# Side-chain swaps in an antibody against a Ruminococcus immunity protein

The target is an immunity protein 30 domain-containing protein from Ruminococcus: MDTLLEKLESLVGSDDFEYDSEDIISEMEAEGAGFEIVEALLGIMERHPLADFGMPGAMVHFIERFYPQFVPLLIDSVKRAPSLHTVWMLNRCINGASDKSELLSVLEGVINNENADNAVRDNAKEFFEYQSGSVN

The starting antibody Fv, numbered sequentially along each chain: VH: QVQLVQSGAEVKKPGASVKVSCKGSGYNFLVTTIHWVRQAPGQRLEWIGEIKPLNLKTRYNQKFKGRVTLTVDISASTAYMELSSLRSEDTAVYYCARSLFLDDDFDIWGQGTLVTVSS VL: DVVMTQSPLSLPVTPGEPASISCRSSQSVPETLLMIALNWYLQKPGQSPQLLIYGASYRASGVPDRFSGSGSGTDFTLKISRVEAEDVGVYYCMQHLQLPLTFGQGTKVEIK

Folding the sequences together gives this model.
Amino acid sequence: MDTLLEKLESLVGSDDFEYDSEDIISEMEAEGAGFEIVEALLGIMERHPLADFGMPGAMVHFIERFYPQFVPLLIDSVKRAPSLHTVWMLNRCINGASDKSELLSVLEGVINNENADNAVRDNAKEFFEYQSGSVN
Amino acid sequence: QVQLVQSGAEVKKPGASVKVSCKGSGYNFLVTTIHWVRQAPGQRLEWIGEIKPLNLKTRYNQKFKGRVTLTVDISASTAYMELSSLRSEDTAVYYCARSLFLDDDFDIWGQGTLVTVSS
Amino acid sequence: DVVMTQSPLSLPVTPGEPASISCRSSQSVPETLLMIALNWYLQKPGQSPQLLIYGASYRASGVPDRFSGSGSGTDFTLKISRVEAEDVGVYYCMQHLQLPLTFGQGTKVEIK
């Protein structure tokens, strides 16, 4: 499992990442990977905050199958080290939530996170304004 | 005000190329996706492709691959669509539209650019 | 390509009455993390399209509550509870689960 996670991270940013990541995630699933690797997958996104992992991509699909149990881990990940993909995943959770207040607060926290990449902060600002009904 | 403003109408002959511009304002151009959509007279909307200004990654409708090139000028907050080897069936209104990063919800659209291809 | 088929293609309406537009996809558009990759747009006469509904059922910002969307799998519906004169135009569904993104043929709504 750790070998497959290391291989997956080594391919981040490659032209074939979306294709190769599907294969690696499928292999992890065949070896019985479950909820226990969600934090490791979020960690890869944290370390590569501007990477494009797909639309949504195999990593996101894997994590999202553990809805709603993954949401606390996503919140912790976004607070710790926000990325374009994890902020986008948070926004998807907001769209579906009946009580949006905590998730909106986390999203707003990204805007104010001085340690986050400016592109991630600006993206969070756009999502926050959209969710607040102020699309400008 | 969040808006997309496109270049003016074009008249072209078969075999030529056209380049349509789309300038975004009122939002952070870098962290959105710009899509291109066309509408031939009396026909449905047809997605051409998209470009992400942040990483210049493009995705194209296979129907247009090889004839369409999407680019951006980040400093000018402007996206461009170039369509080559024009044919009469390429006569359409061409729209740019934006979505937020990784979304495909086109919440802001340009005014459209009529491209007429005739001999 | 996923083919989106709308019904009816022309929908004359009387102001104040309800309207219903159907959209059927040639392949299933399943829910992925609280979202169905199905949108509705309205193109008013002489205007660019505008987003009405995303995720099959969520109203875009500023869209009146007389508009509602529903459906799953292959069958989707847009309803207008009480049609107003400003609602005339062509309504399009769009799937964005698979490339290329594809639209329905459009449903022209006009006053009788």

All structures and outcomes here come from computer prediction, and none has been confirmed by experiment.

## The light-chain CDR-L1 loop

The first mutant changes light-chain leucine 33 to proline and is predicted to be harmless. Leucine rests against target Glu64, Tyr67 and Phe70, while proline keeps only Tyr67. Light-chain Thr32 and Leu34 pick up the other two, which may compensate. The starting design remains the current lead.

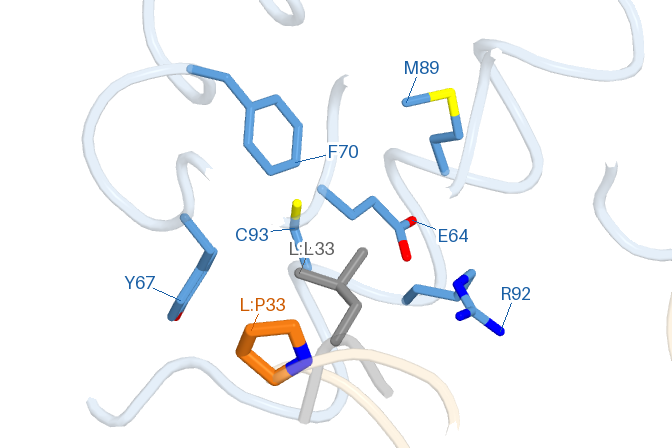
Light-chain leucine 33 to proline near target Glu64, Tyr67 and Phe70, with the old side chain gray, the new one orange and target residues blue. Throughout, dashed lines are the polar contacts of just the one model drawn; the text counts only contacts that most of the models share.

## Heavy-chain CDR-H3 and the surrounding loops

Swapping heavy-chain phenylalanine 101 to proline makes predicted binding far weaker. The contact with target Leu84 disappears, and proline meets Asn123 instead. Losing a hydrophobic pairing and constraining the loop's backbone could both contribute.

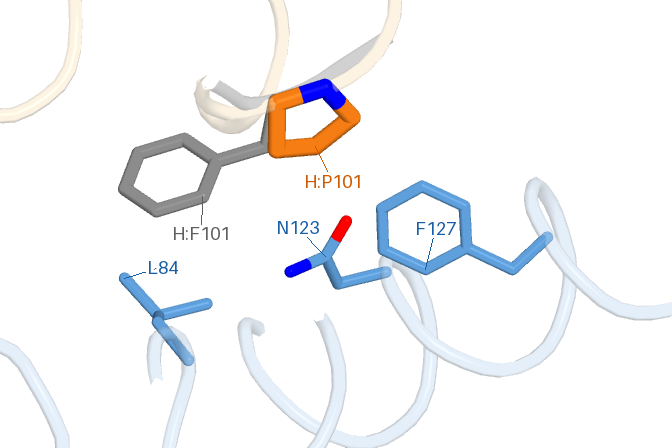
Heavy-chain phenylalanine 101 to proline, with target Leu84 and Asn123.

Heavy-chain valine 31 to tyrosine, together with leucine 100 to isoleucine, is far inferior by the score. In CDR-H1, position 31 trades target Asn123 for Asp122. Position 100 keeps target Phe127 but loses Glu126 and Tyr130, perhaps because the bulky tyrosine disturbs how the loops sit.

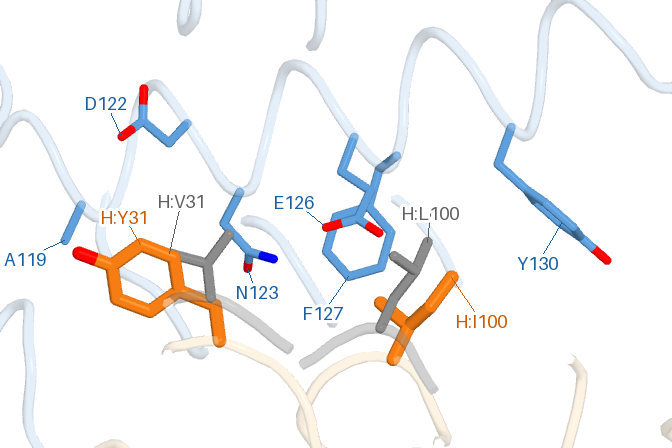
Heavy-chain valine 31 to tyrosine and leucine 100 to isoleucine, with target Asp122, Glu126 and Phe127.

Pairing heavy-chain leucine 100 to isoleucine with phenylalanine 101 to tyrosine leaves predicted binding about the same. Both positions keep their target partners. Isoleucine is tolerated here, which points to heavy-chain Tyr31 as the likelier problem in the previous mutant.

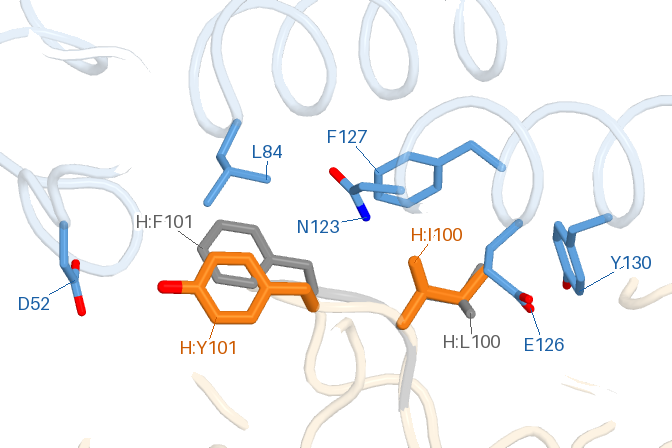
Heavy-chain leucine 100 to isoleucine and phenylalanine 101 to tyrosine, with target Leu84, Phe127 and Tyr130.

The next mutant combines heavy-chain asparagine 28 to tyrosine, aspartate 103 to leucine and aspartate 104 to valine. The predicted effect is neutral. Tyr28 lies against target Ala119 and Asp122, Leu103 reaches Phe127, and Val104 finds no lasting partner. Hydrogen bonds to target Asp122 and Trp88 are lost, possibly cancelling the added packing.

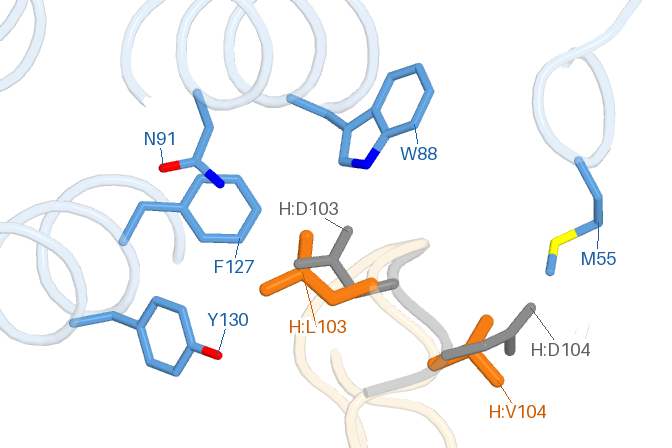
Heavy-chain aspartate 103 to leucine and aspartate 104 to valine, with target Met55, Trp88 and Phe127.

Heavy-chain valine 31 to isoleucine plus aspartate 103 to serine is expected to leave affinity about unchanged. The slightly larger Ile31 adds a contact with target Asp122, while Ser103 gives up the hydrogen bond to target Trp88.

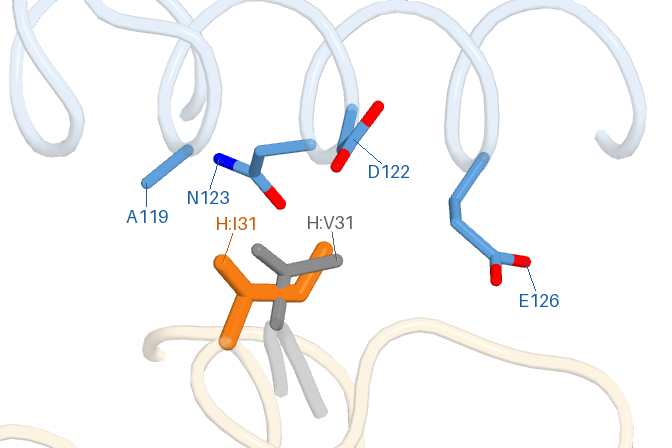
Heavy-chain valine 31 to isoleucine, with target Ala119, Asp122 and Asn123.

Changing heavy-chain arginine 98 to glycine and aspartate 103 to lysine, along with light-chain leucine 33 to tyrosine, is expected to reduce affinity sharply. The salt bridge from Arg98 to target Glu126 vanishes and the antibody shifts position. Although Lys103 meets target Trp88 and Phe127, and Tyr33 meets Glu64 and Arg65, heavy-chain Leu100 and Phe101 lose packing. The missing bridge is a plausible cause, but no swap is isolated.

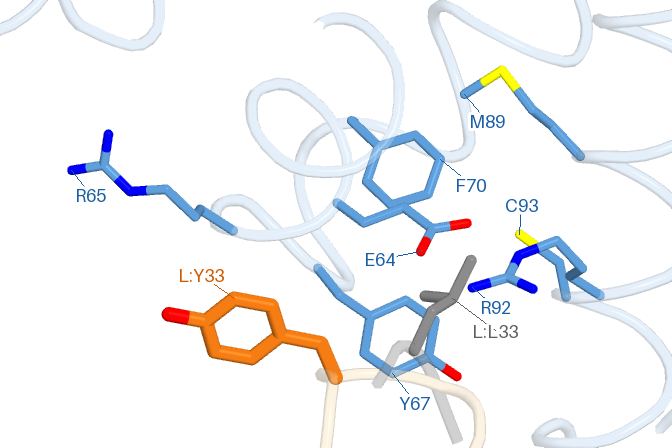
Light-chain leucine 33 to tyrosine, with target Glu64, Arg65 and Tyr67.

## The heavy-chain CDR-H1 loop

Heavy-chain tyrosine 27 to methionine is predicted to be harmless. Either side chain only grazes target Glu126, and new polar contacts elsewhere bring no clear advantage. The starting design is still the current lead.

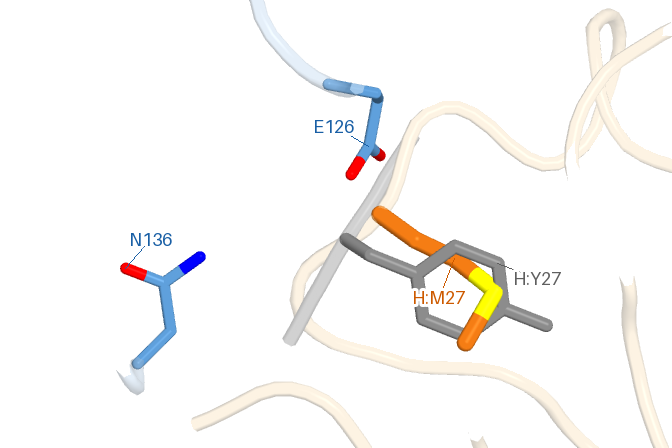
Heavy-chain tyrosine 27 to methionine, with target Glu126.

With heavy-chain threonine 33 to isoleucine, predicted binding is stronger. Threonine has no consistent partner, whereas isoleucine settles against target Met55. A larger, nonpolar side chain probably suits methionine's greasy surface. This lone swap earns the credit, and the mutant becomes the current lead.

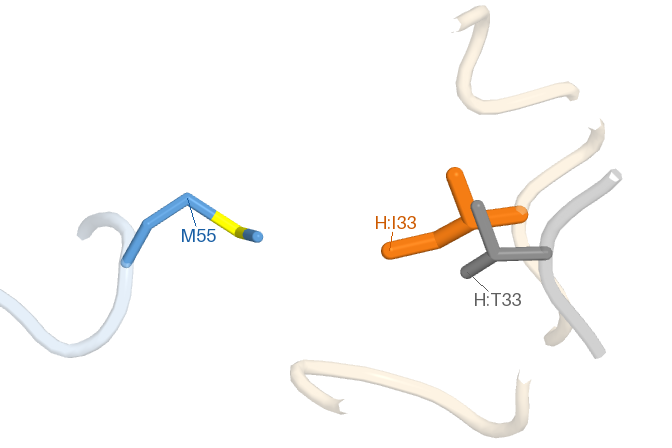
Heavy-chain threonine 33 to isoleucine, with target Met55.

## The target's aromatic patch and its edges

On that background, heavy-chain leucine 100 to isoleucine with aspartate 103 to threonine is superior by the score. Leu100 touches target Glu126 and Phe127 in the current lead, and isoleucine adds Tyr130. Thr103 exchanges the hydrogen bond to target Trp88 for contact with Phe127. These aromatic rings may prefer an uncharged neighbor, though earlier mutants with leucine or serine at 103 suggest that removing the charge is not enough. Both swaps carry forward.

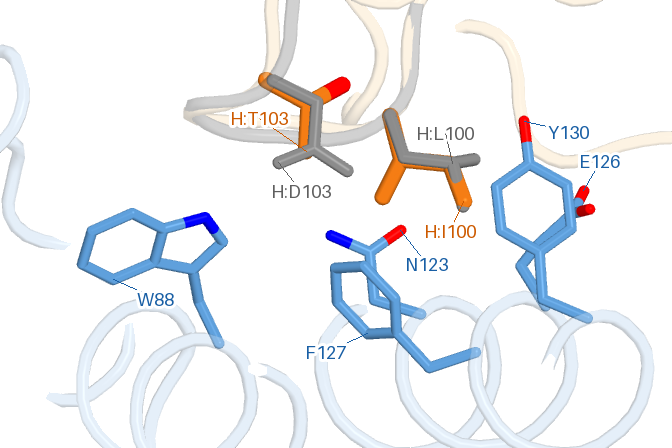
Heavy-chain leucine 100 to isoleucine and aspartate 103 to threonine, with target Trp88, Phe127 and Tyr130.

Next come heavy-chain tyrosine 27 to phenylalanine, heavy-chain leucine 54 to aspartate and light-chain tyrosine 54 to histidine. The predicted effect is strongly negative. All three original residues only brush the target, with Leu54 of CDR-H2 near target Leu50 and Leu84. A charge might be unwelcome there, but the mutant cannot be placed reliably on the target, so contacts offer no explanation.

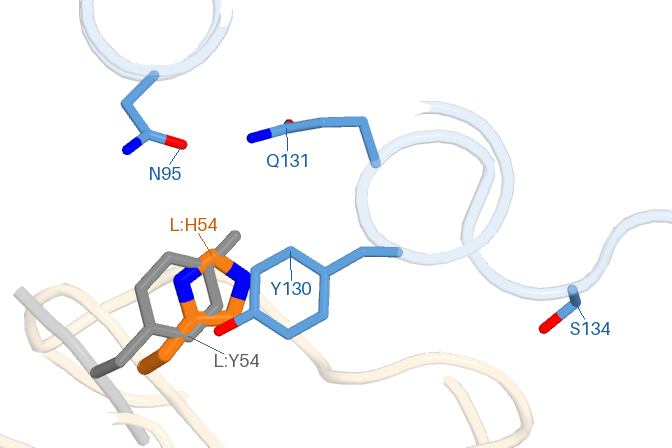
Light-chain tyrosine 54 to histidine, with target Asn95, Tyr130 and Gln131.

## Around target Met55 and the charged contacts

Heavy-chain aspartate 104 to arginine with light-chain proline 30 to leucine is expected to enhance affinity. Aspartate hardly reaches target Met55, while the longer arginine lies against it. Light-chain position 30 has no steady contact before or after, yet its loop changes partners: Glu31 gains target Pro56 and a salt bridge to Arg92, as Leu33 loses some packing. Heavy-chain Arg59 also pairs with target Glu18. Removing proline may let CDR-L1 resettle, but either swap could drive the gain. Both join the current lead.

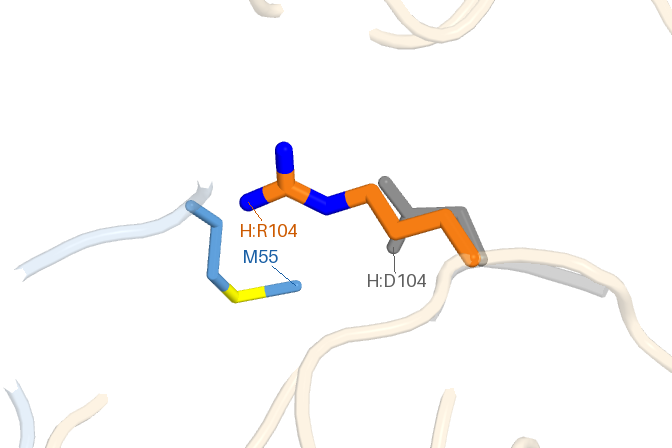
Heavy-chain aspartate 104 to arginine, with target Met55.

Heavy-chain arginine 98 to asparagine with light-chain leucine 33 to asparagine is predicted to be harmful. The salt bridge to target Glu126 is lost again, and Asn33 only skims target Tyr67, where leucine packs. Since light-chain position 33 tolerates proline, the bridge is the stronger suspect, although both mutants lacking Arg98 also alter that leucine.

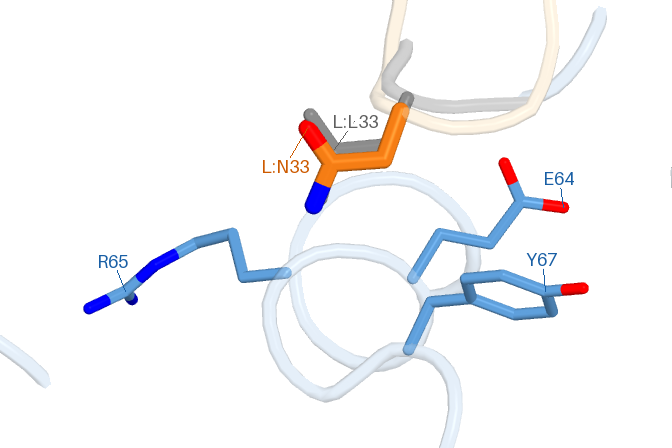
Light-chain leucine 33 to asparagine, with target Glu64, Arg65 and Tyr67.

## Around target Leu84

Predicted binding is weaker for the mutant combining heavy-chain tyrosine 27 to proline and leucine 54 to histidine. His54 improves on leucine's glancing contacts, hydrogen bonding to the backbone of target Leu50 and touching Leu84. However, Pro27 has no steady partner, and neighboring heavy-chain Asn28 moves from target Asp122 to Glu126. A distorted CDR-H1 may outweigh the new contacts. The current lead stays.

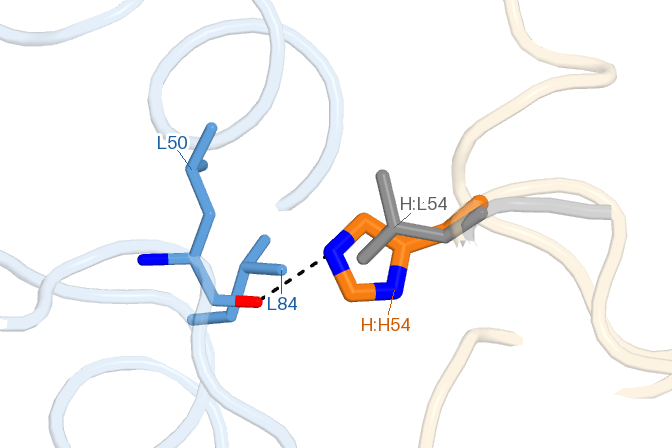
Heavy-chain leucine 54 to histidine, with target Leu50 and Leu84.

Heavy-chain phenylalanine 101 to tyrosine, with light-chain valine 29 to leucine and tyrosine 54 to serine, is predicted to be helpful. Tyr101 keeps target Leu84, and position 29 stays off the target. Ser54, in the framework, gives up tyrosine's hydrogen bond to target Asn95 and its packing against Asn95 and Tyr130. Meanwhile, heavy-chain Val31, Ile100 and Leu102 gain contacts with target Asp122, Tyr130 and Met55, respectively. The smaller serine may let the heavy chain sit closer, though the swaps cannot be separated. All three are kept.

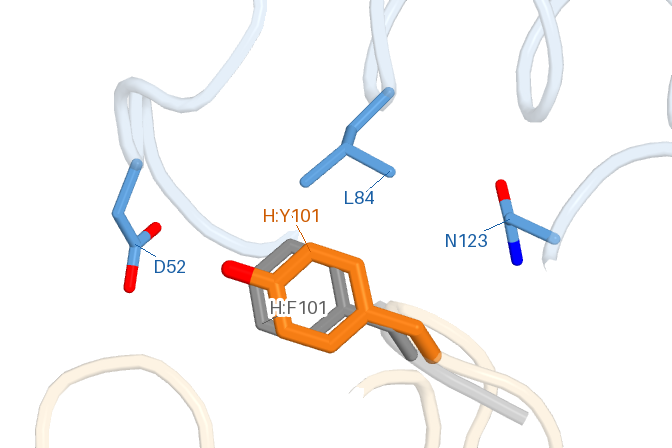
Heavy-chain phenylalanine 101 to tyrosine, with target Asp52, Leu84 and Asn123.

## The whole interface

That mutant is the best overall, with far stronger predicted binding than the start and a confidently modelled interface. It carries heavy-chain Ile33, Ile100, Tyr101, Thr103 and Arg104, plus light-chain Leu29, Leu30 and Ser54.

Its sequence: VH: QVQLVQSGAEVKKPGASVKVSCKGSGYNFLVTIIHWVRQAPGQRLEWIGEIKPLNLKTRYNQKFKGRVTLTVDISASTAYMELSSLRSEDTAVYYCARSIYLTRDFDIWGQGTLVTVSS VL: DVVMTQSPLSLPVTPGEPASISCRSSQSLLETLLMIALNWYLQKPGQSPQLLISGASYRASGVPDRFSGSGSGTDFTLKISRVEAEDVGVYYCMQHLQLPLTFGQGTKVEIK

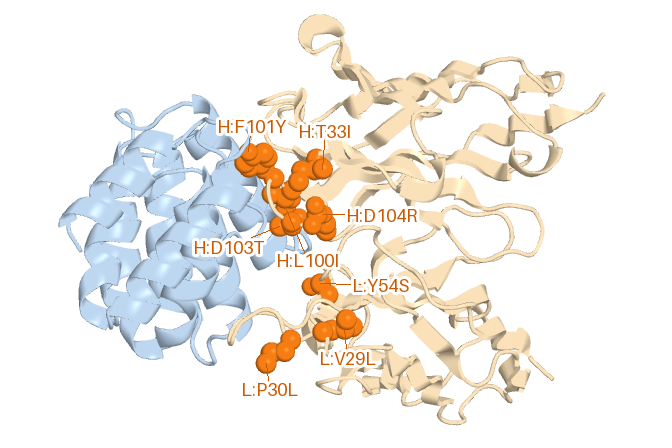
The final complex, with the target pale blue, the antibody pale orange and side chains that differ from the start as orange spheres.

The predictions favor a largely hydrophobic heavy-chain center: isoleucine at 33 against target Met55, a branched nonpolar residue at 100 against Phe127 and Tyr130, an aromatic ring at 101 against Leu84, and leucine at 102 against Met55, His85 and Trp88. Heavy-chain Thr103 and Arg104 are favored too, though only tested alongside other swaps.

Around that center, the favored design matches charges. Heavy-chain Arg98 pairs with target Glu126, Lys52 and Lys57 with Asp52, and Arg59 with Glu18. Light-chain Glu31 pairs with target Arg92, while light-chain Leu33 and Leu34 cover the patch around target Tyr67.

The predictions argue most directly against proline at heavy-chain 101. Combined swaps also suggest avoiding a bulky ring at heavy-chain 31, the loss of heavy-chain Arg98, and polar replacements for heavy-chain Leu54 made together with changes to Tyr27.